Biochemist: Which surface of the target does this nanobody cover, and what are the sequences?

The target, beta-glucosidase BoGH3A from an unclassified Prevotella, possibly just one domain: MSYTTFVYSDLQFSKQKIRADENCVVSCTIRNSGSRSGDEVVQLYIRDELASVSRPMMELKGFQRVNLQAGESKKIEFGITPEMLSMLNEQMQRVVEPGTFRIMIGASANDIRLRGIIEIL

The starting nanobody: QVQLVESGGGLVQPGGRLRLSCAASGFTFRIQLMQWYRQSPGTERELVAAIMRSSGPADYGDSVKGRFTISRDNAKTTVYLEMNSLKPEDTATYYCSAQDLRGTYWGRGTQVTVSS

A model of the two together, with the target as the first chain:
Amino acid sequence: MSYTTFVYSDLQFSKQKIRADENCVVSCTIRNSGSRSGDEVVQLYIRDELASVSRPMMELKGFQRVNLQAGESKKIEFGITPEMLSMLNEQMQRVVEPGTFRIMIGASANDIRLRGIIEIL
Amino acid sequence: QVQLVESGGGLVQPGGRLRLSCAASGFTFRIQLMQWYRQSPGTERELVAAIMRSSGPADYGDSVKGRFTISRDNAKTTVYLEMNSLKPEDTATYYCSAQDLRGTYWGRGTQVTVSS
Repeated sequence: MSYTTFVYSDLQFSKQKIRADENCVVSCTIRNSGSRSGDEVVQLYIRDELASVSRPMMELKGFQRVNLQAGESKKIEFGITPEMLSMLNEQMQRVVEPGTFRIMIGASANDIRLRGIIEIL
Repeated sequence: QVQLVESGGGLVQPGGRLRLSCAASGFTFRIQLMQWYRQSPGTERELVAAIMRSSGPADYGDSVKGRFTISRDNAKTTVYLEMNSLKPEDTATYYCSAQDLRGTYWGRGTQVTVSS
């Protein structure tokens, strides 16, 4: 439980339509809107919107700790890599398939603050 | 349900070392993030270290970087905190935390006291 409040804003992607072998960068701004300094563990989750069957499909793929003074803001960035998007196919090969992936940033899996998508061509 | 049990706390001299353990039991296969927090009397709980269950780097609070190391044993669903070069300001109750898709779980804490 945080002893201050954090506001997430300005979700941005370096590219939203990418090849299966490309990296891209997602960024956002975290602001401490409370009156005390504090830590926030900012978490990146990814879900394949077209993968069929398994539950849950949402996976934690990265995190960053920020410590912010009251009123302070910081831009943070996550690299999104082919490895993060890969899955096993029917031949047990690790591949990145074309499709839409939901990119989510939040304080926990139950506290998602920013949502976006990328498309693999 | 996930239950978390911390161990390894105690009294140690400045410059000393301790290793904390946190064992998770129950429905642990969905845990994605494990963390250590600490709290001293009169202060707010602060993050000490965090590690994903999957591959990925660990991260640390600024005051412990270079002195503390978090690690995990996924087969046992256990997380460790190796604490080196302990200082009196590290005196606190240390809490283990785990997160899955349903929520956040906390242990009862273990006391670490650094005193000459």

Structural biologist: It covers a face of beta strands and the neighbouring loops. Numbering is sequential along each chain, not by an antibody scheme. Every structure and effect on binding here comes from computation, not experiment.

Biochemist: How does the nanobody mutation Q99T fare against the starting design?

Structural biologist: Far worse, by prediction. Q99, in CDR3, hydrogen-bonds to the target's Q43. With threonine, which may be too short to reach, the model finds no reliable pose.

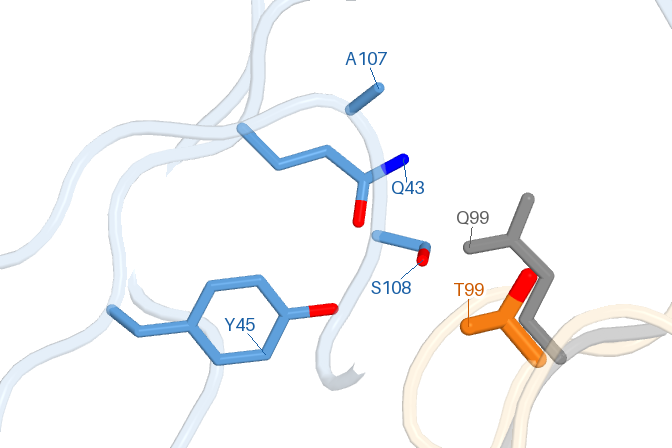
Q99T near target Q43 and Y45, with the old side chain gray, the new one orange and target residues blue. Here and below, any dashes link polar atoms that lie close in one sampled model; only those that persist from model to model count as bonds in the text.

Biochemist: What does A50Y do to target engagement?

Structural biologist: It is predicted to weaken it greatly. A50, in CDR2, rests against the target's F63. A tyrosine ring probably overfills that space, and the docking becomes uncertain.

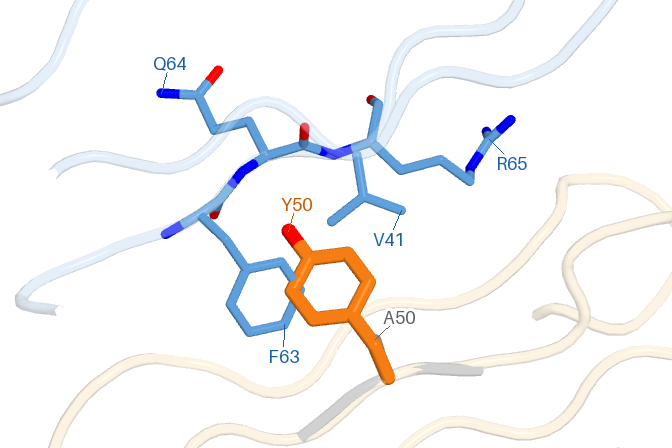
A50Y laid onto the earlier pose, with target V41, F63 and R65.

Biochemist: Where does Q99S stand relative to the running best?

Structural biologist: Far behind in predicted binding, with no dependable pose. Serine, like threonine, is polar but short, suggesting that the bond to target Q43 needs glutamine's length.

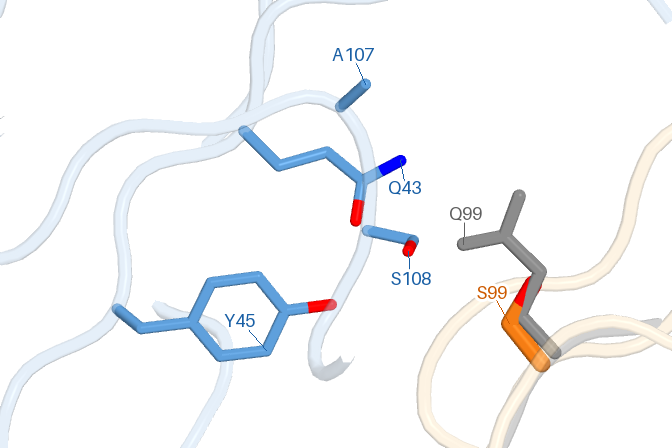
Q99S with target Q43 and Y45.

Biochemist: Does R30P favour binding or disfavour it?

Structural biologist: It strongly disfavours it in the model. R30, in CDR1, has no lasting target contact, yet the pose becomes unreliable. Proline may distort the loop's backbone.

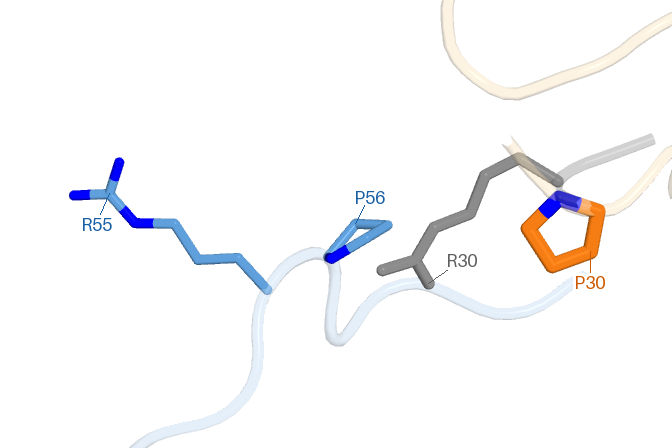
R30P laid onto the earlier pose, with target R55 and P56.

Biochemist: Does R30L improve the fit?

Structural biologist: No, predicted binding is about unchanged. Neither side chain steadily touches the target, and a salt bridge from framework E44 to target R36 disappears without evident cost. Arginine seems dispensable here, which supports a backbone explanation for proline.

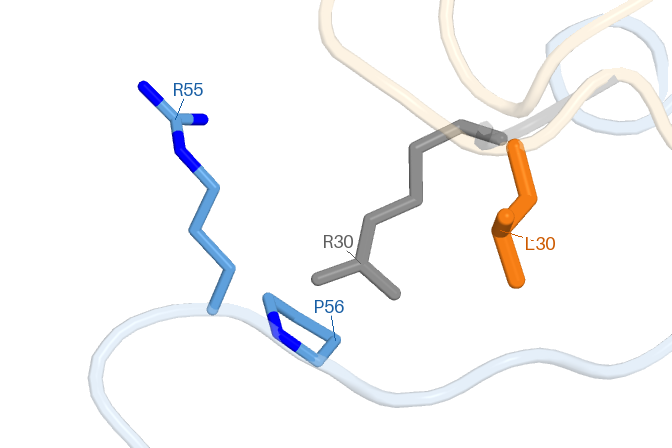
R30L with target R55 and P56.

Biochemist: How does I51V fare?

Structural biologist: Worse, by prediction. Both residues at this CDR2 position only graze target F63, so the contacts don't explain it.

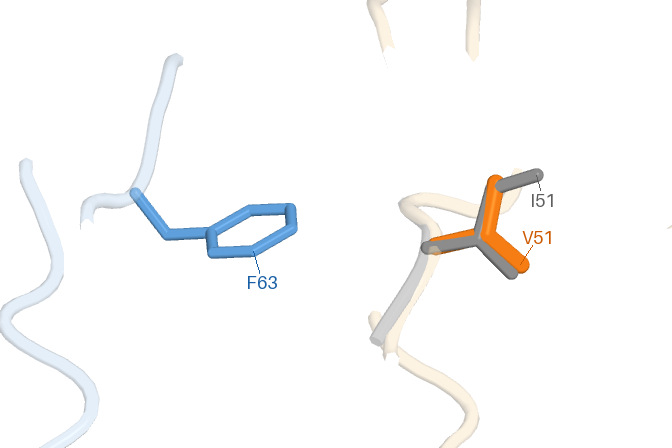
I51V with target F63.

Biochemist: What follows from A58E?

Structural biologist: Weaker predicted engagement. This CDR2 position brushes target F63 before and after, but the neighbouring D59 loses its hydrogen bond to the backbone of target R65. A second acid beside D59 may unsettle that segment.

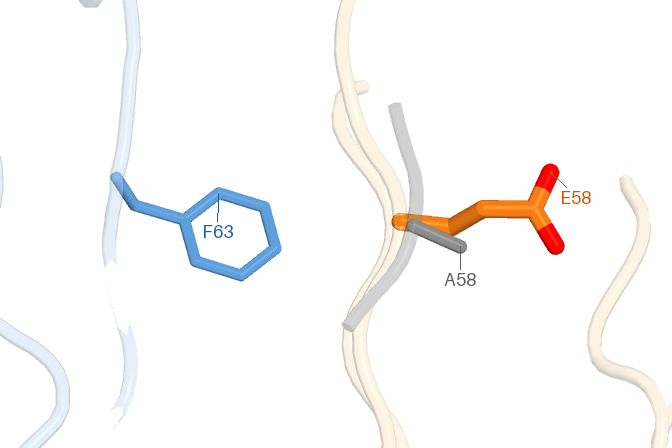
A58E with target F63.

Biochemist: Where does I51L stand?

Structural biologist: Far behind in the predictions. The slight contact with target F63 gives way to an uncertain pose. Since valine also falls short, isoleucine's exact shape may support CDR2 from within the nanobody.

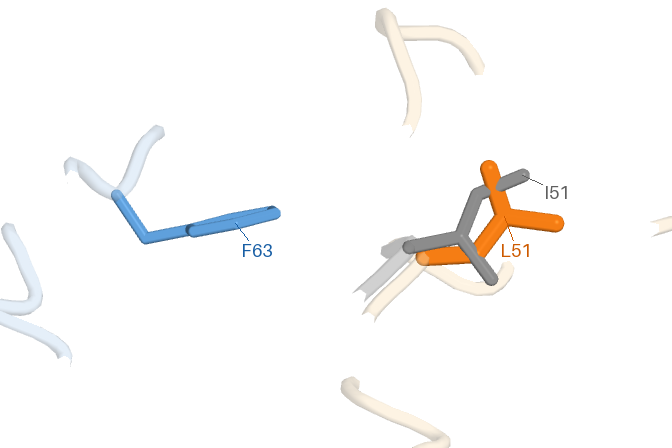
I51L with target F63.

Biochemist: Does Q32L favour binding?

Structural biologist: It is predicted to disfavour it heavily. Q32, in CDR1, lies against target L60 and hydrogen-bonds to its backbone. Leucine's side chain cannot make that bond, which may be why no convincing pose emerges.

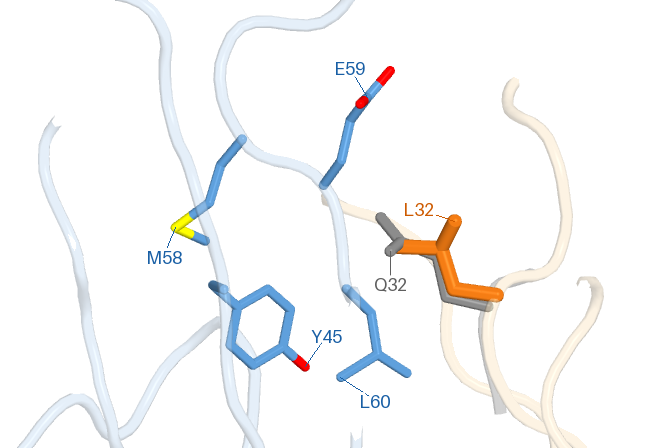
Q32L with target M58, E59 and L60.

Biochemist: Does L101V improve complementarity?

Structural biologist: No, modelled binding is much worse. L101, in CDR3, lightly touches target M58, A109 and N110, and valine leaves the pose in doubt. Such faint contacts hardly explain that, though beta-branching might alter the loop.

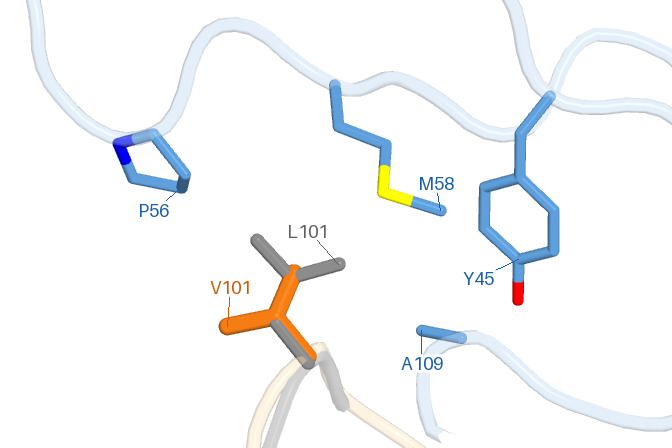
L101V laid onto the earlier pose, with target M58 and A109.

Biochemist: How does P57R fare?

Structural biologist: Better, by prediction, and it becomes the running best. Proline at this CDR2 position only skims target F63, whereas arginine hydrogen-bonds to the F63 backbone. Proline has no donor to offer, so the new bond plausibly explains the gain.

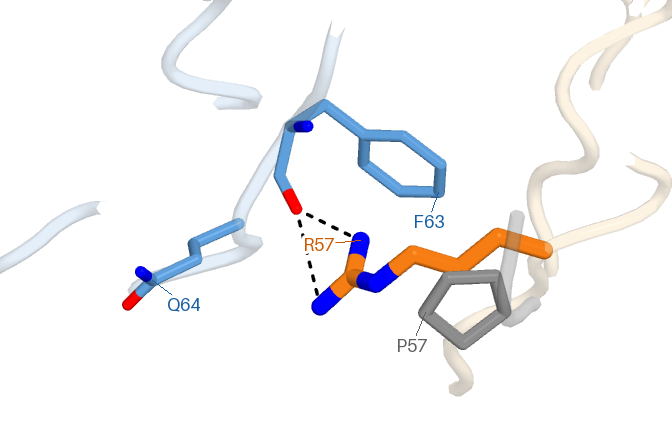
P57R with target F63 and Q64.

Biochemist: With R57 in place, what does M52L do to engagement?

Structural biologist: It weakens it in the model. M52, in CDR2, lies along target L60, K61, G62 and F63. Leucine loses G62, perhaps because a branched chain follows the strand less closely.

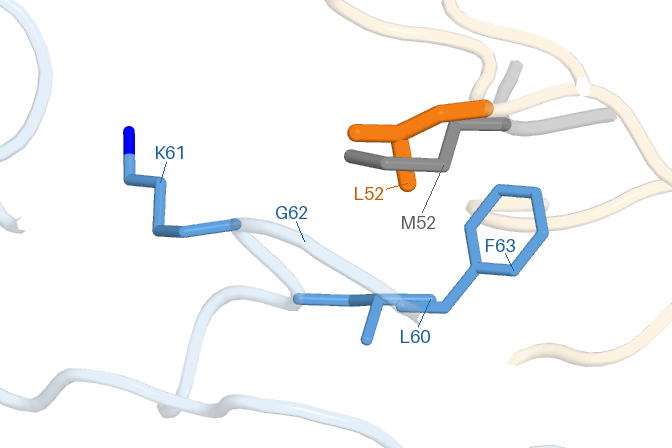
M52L with target L60 through F63.

Biochemist: Where does R53M stand?

Structural biologist: Ahead in predicted binding, so it joins P57R in the running best. Neither residue at this CDR2 position holds a steady target contact, which leaves the gain unexplained.

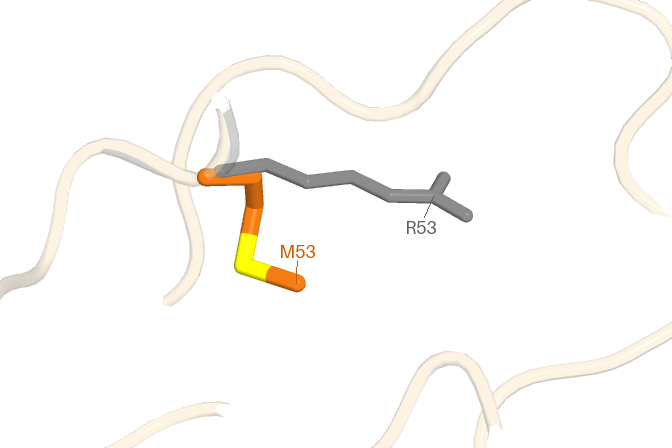
R53M, with no target residue close enough to be drawn.

Biochemist: Does A50Y favour binding on this new background?

Structural biologist: It again strongly disfavours it by prediction. Alanine still meets target F63, and tyrosine still gives no trustworthy pose. The retained mutations apparently make no room for a ring.

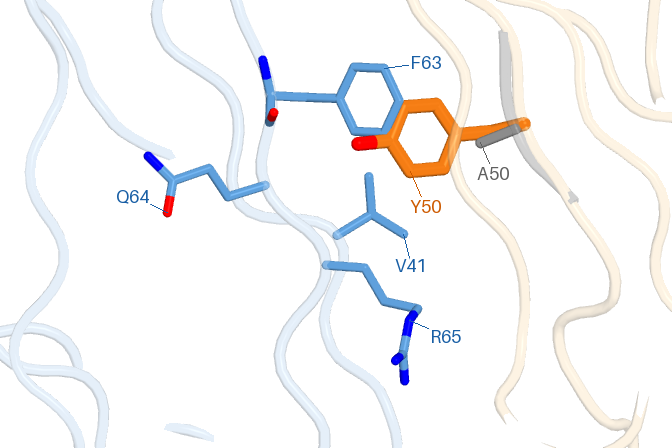
A50Y laid onto the earlier pose, with target V41, F63 and R65.

Biochemist: Does L33D improve the fit?

Structural biologist: No, computed binding worsens greatly. L33, in CDR1, nestles against target L60 and F63. Aspartate would put a charge against these nonpolar side chains, a likely reason the pose becomes uncertain.

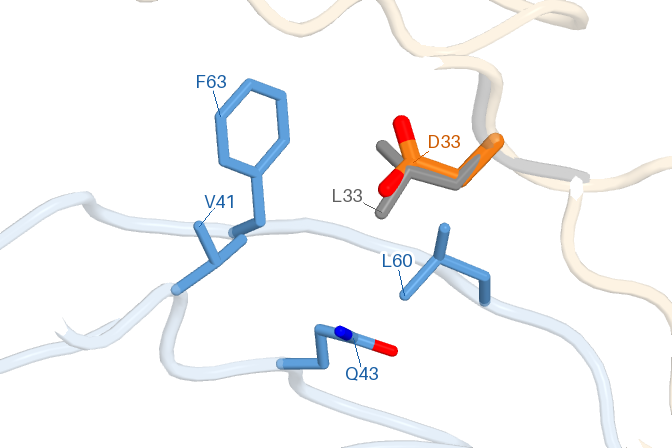
L33D laid onto the earlier pose, with target L60 and F63.

Biochemist: How does D59Y fare?

Structural biologist: Far worse in the model, with no credible pose. D59, in CDR2, sits against target F63, its bond to the R65 backbone already absent in the running best. Tyrosine may be too bulky, or the negative charge near target R65 may matter.

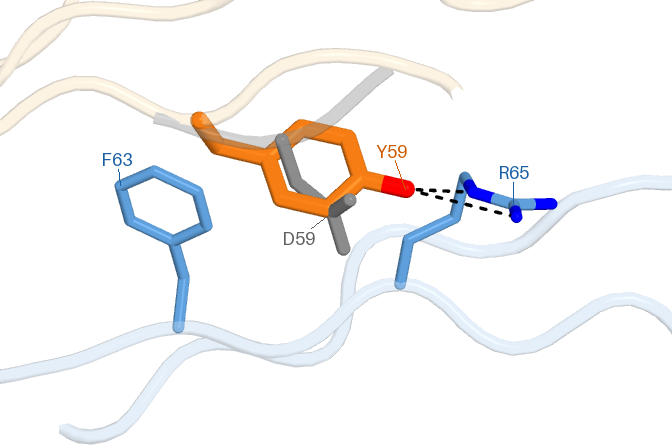
D59Y with target F63 and R65.

Biochemist: What is the consequence of M52D?

Structural biologist: Much weaker predicted engagement. Methionine covers target L60 through F63, while aspartate yields no settled pose. A short, charged side chain probably suits that largely nonpolar contact poorly.

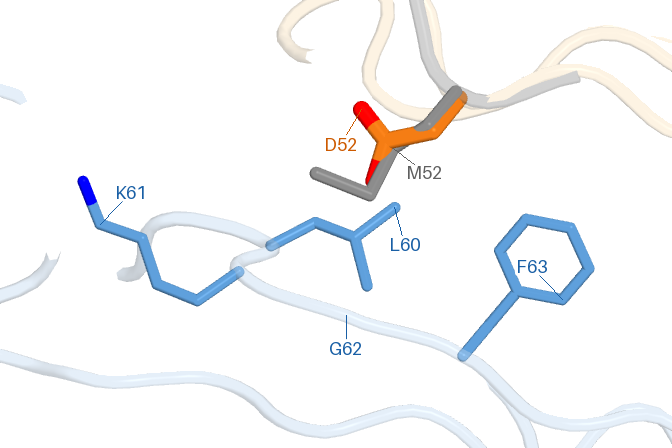
M52D laid onto the earlier pose, with target L60 through F63.

Biochemist: Where does L33M stand?

Structural biologist: About level in predicted binding, so L33 stays. Methionine keeps target L60 and F63 and adds V41, while the nanobody's R57 now also leans on F63. Either hydrophobic residue seems to serve, and the added contacts bring no clear gain.

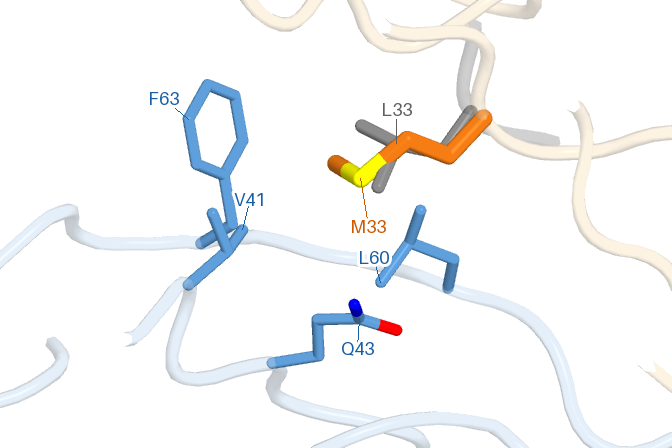
L33M with target V41, L60 and F63.

Biochemist: Does M52L favour binding now that M53 is present?

Structural biologist: It makes little predicted difference, and M52 stays. Leucine holds target L60 and F63 but loses K61 and G62. It gives up more contact than before without the earlier penalty, so lost contact alone cannot explain that earlier result.

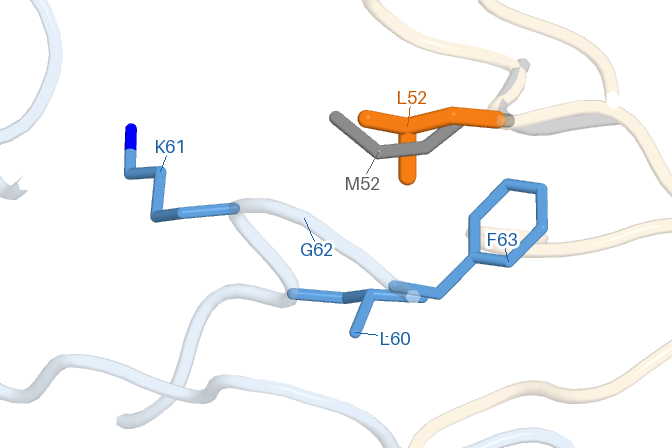
M52L with target L60 through F63.

Biochemist: Which design is best overall?

Structural biologist: The one carrying P57R and R53M, which has a confidently modelled interface and is predicted to bind far better than the start: QVQLVESGGGLVQPGGRLRLSCAASGFTFRIQLMQWYRQSPGTERELVAAIMMSSGRADYGDSVKGRFTISRDNAKTTVYLEMNSLKPEDTATYYCSAQDLRGTYWGRGTQVTVSS

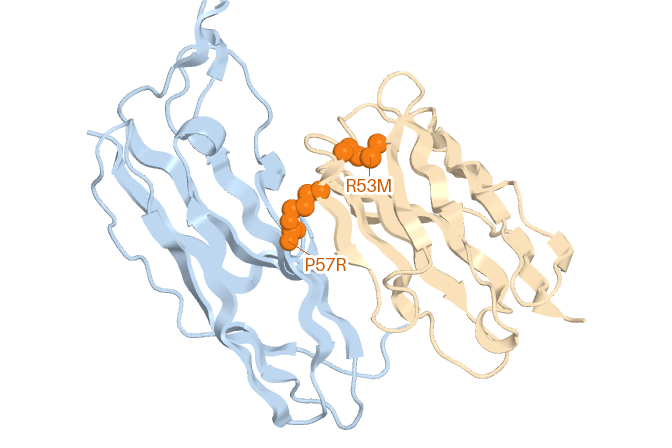
The final complex, with the target pale blue, the binder pale orange and the side chains that differ from the start as orange spheres.

Biochemist: What does this target want from a binder?

Structural biologist: The predictions favour nonpolar cover over target L60 and F63: leucine or methionine at nanobody position 33, methionine or, depending on background, leucine at 52, and a small alanine at 50, with D59 alongside.

Around that patch they favour hydrogen bonds, from Q32 to the target's L60 backbone, R57 to its F63 backbone and Q99 to its Q43. They also prefer I51, L101 and M53, for reasons the contacts leave unclear. Other modelled contacts go untested by mutation: framework L47 against target D39, V41 and R65, the Y60 backbone and D62 with target R65, and the R102 backbone with target N110.

The predictions argue against aspartate at nanobody positions 33 and 52, tyrosine at 50 and 59, glutamate at 58, proline at 30, and short or nonpolar replacements for the hydrogen-bonding glutamines.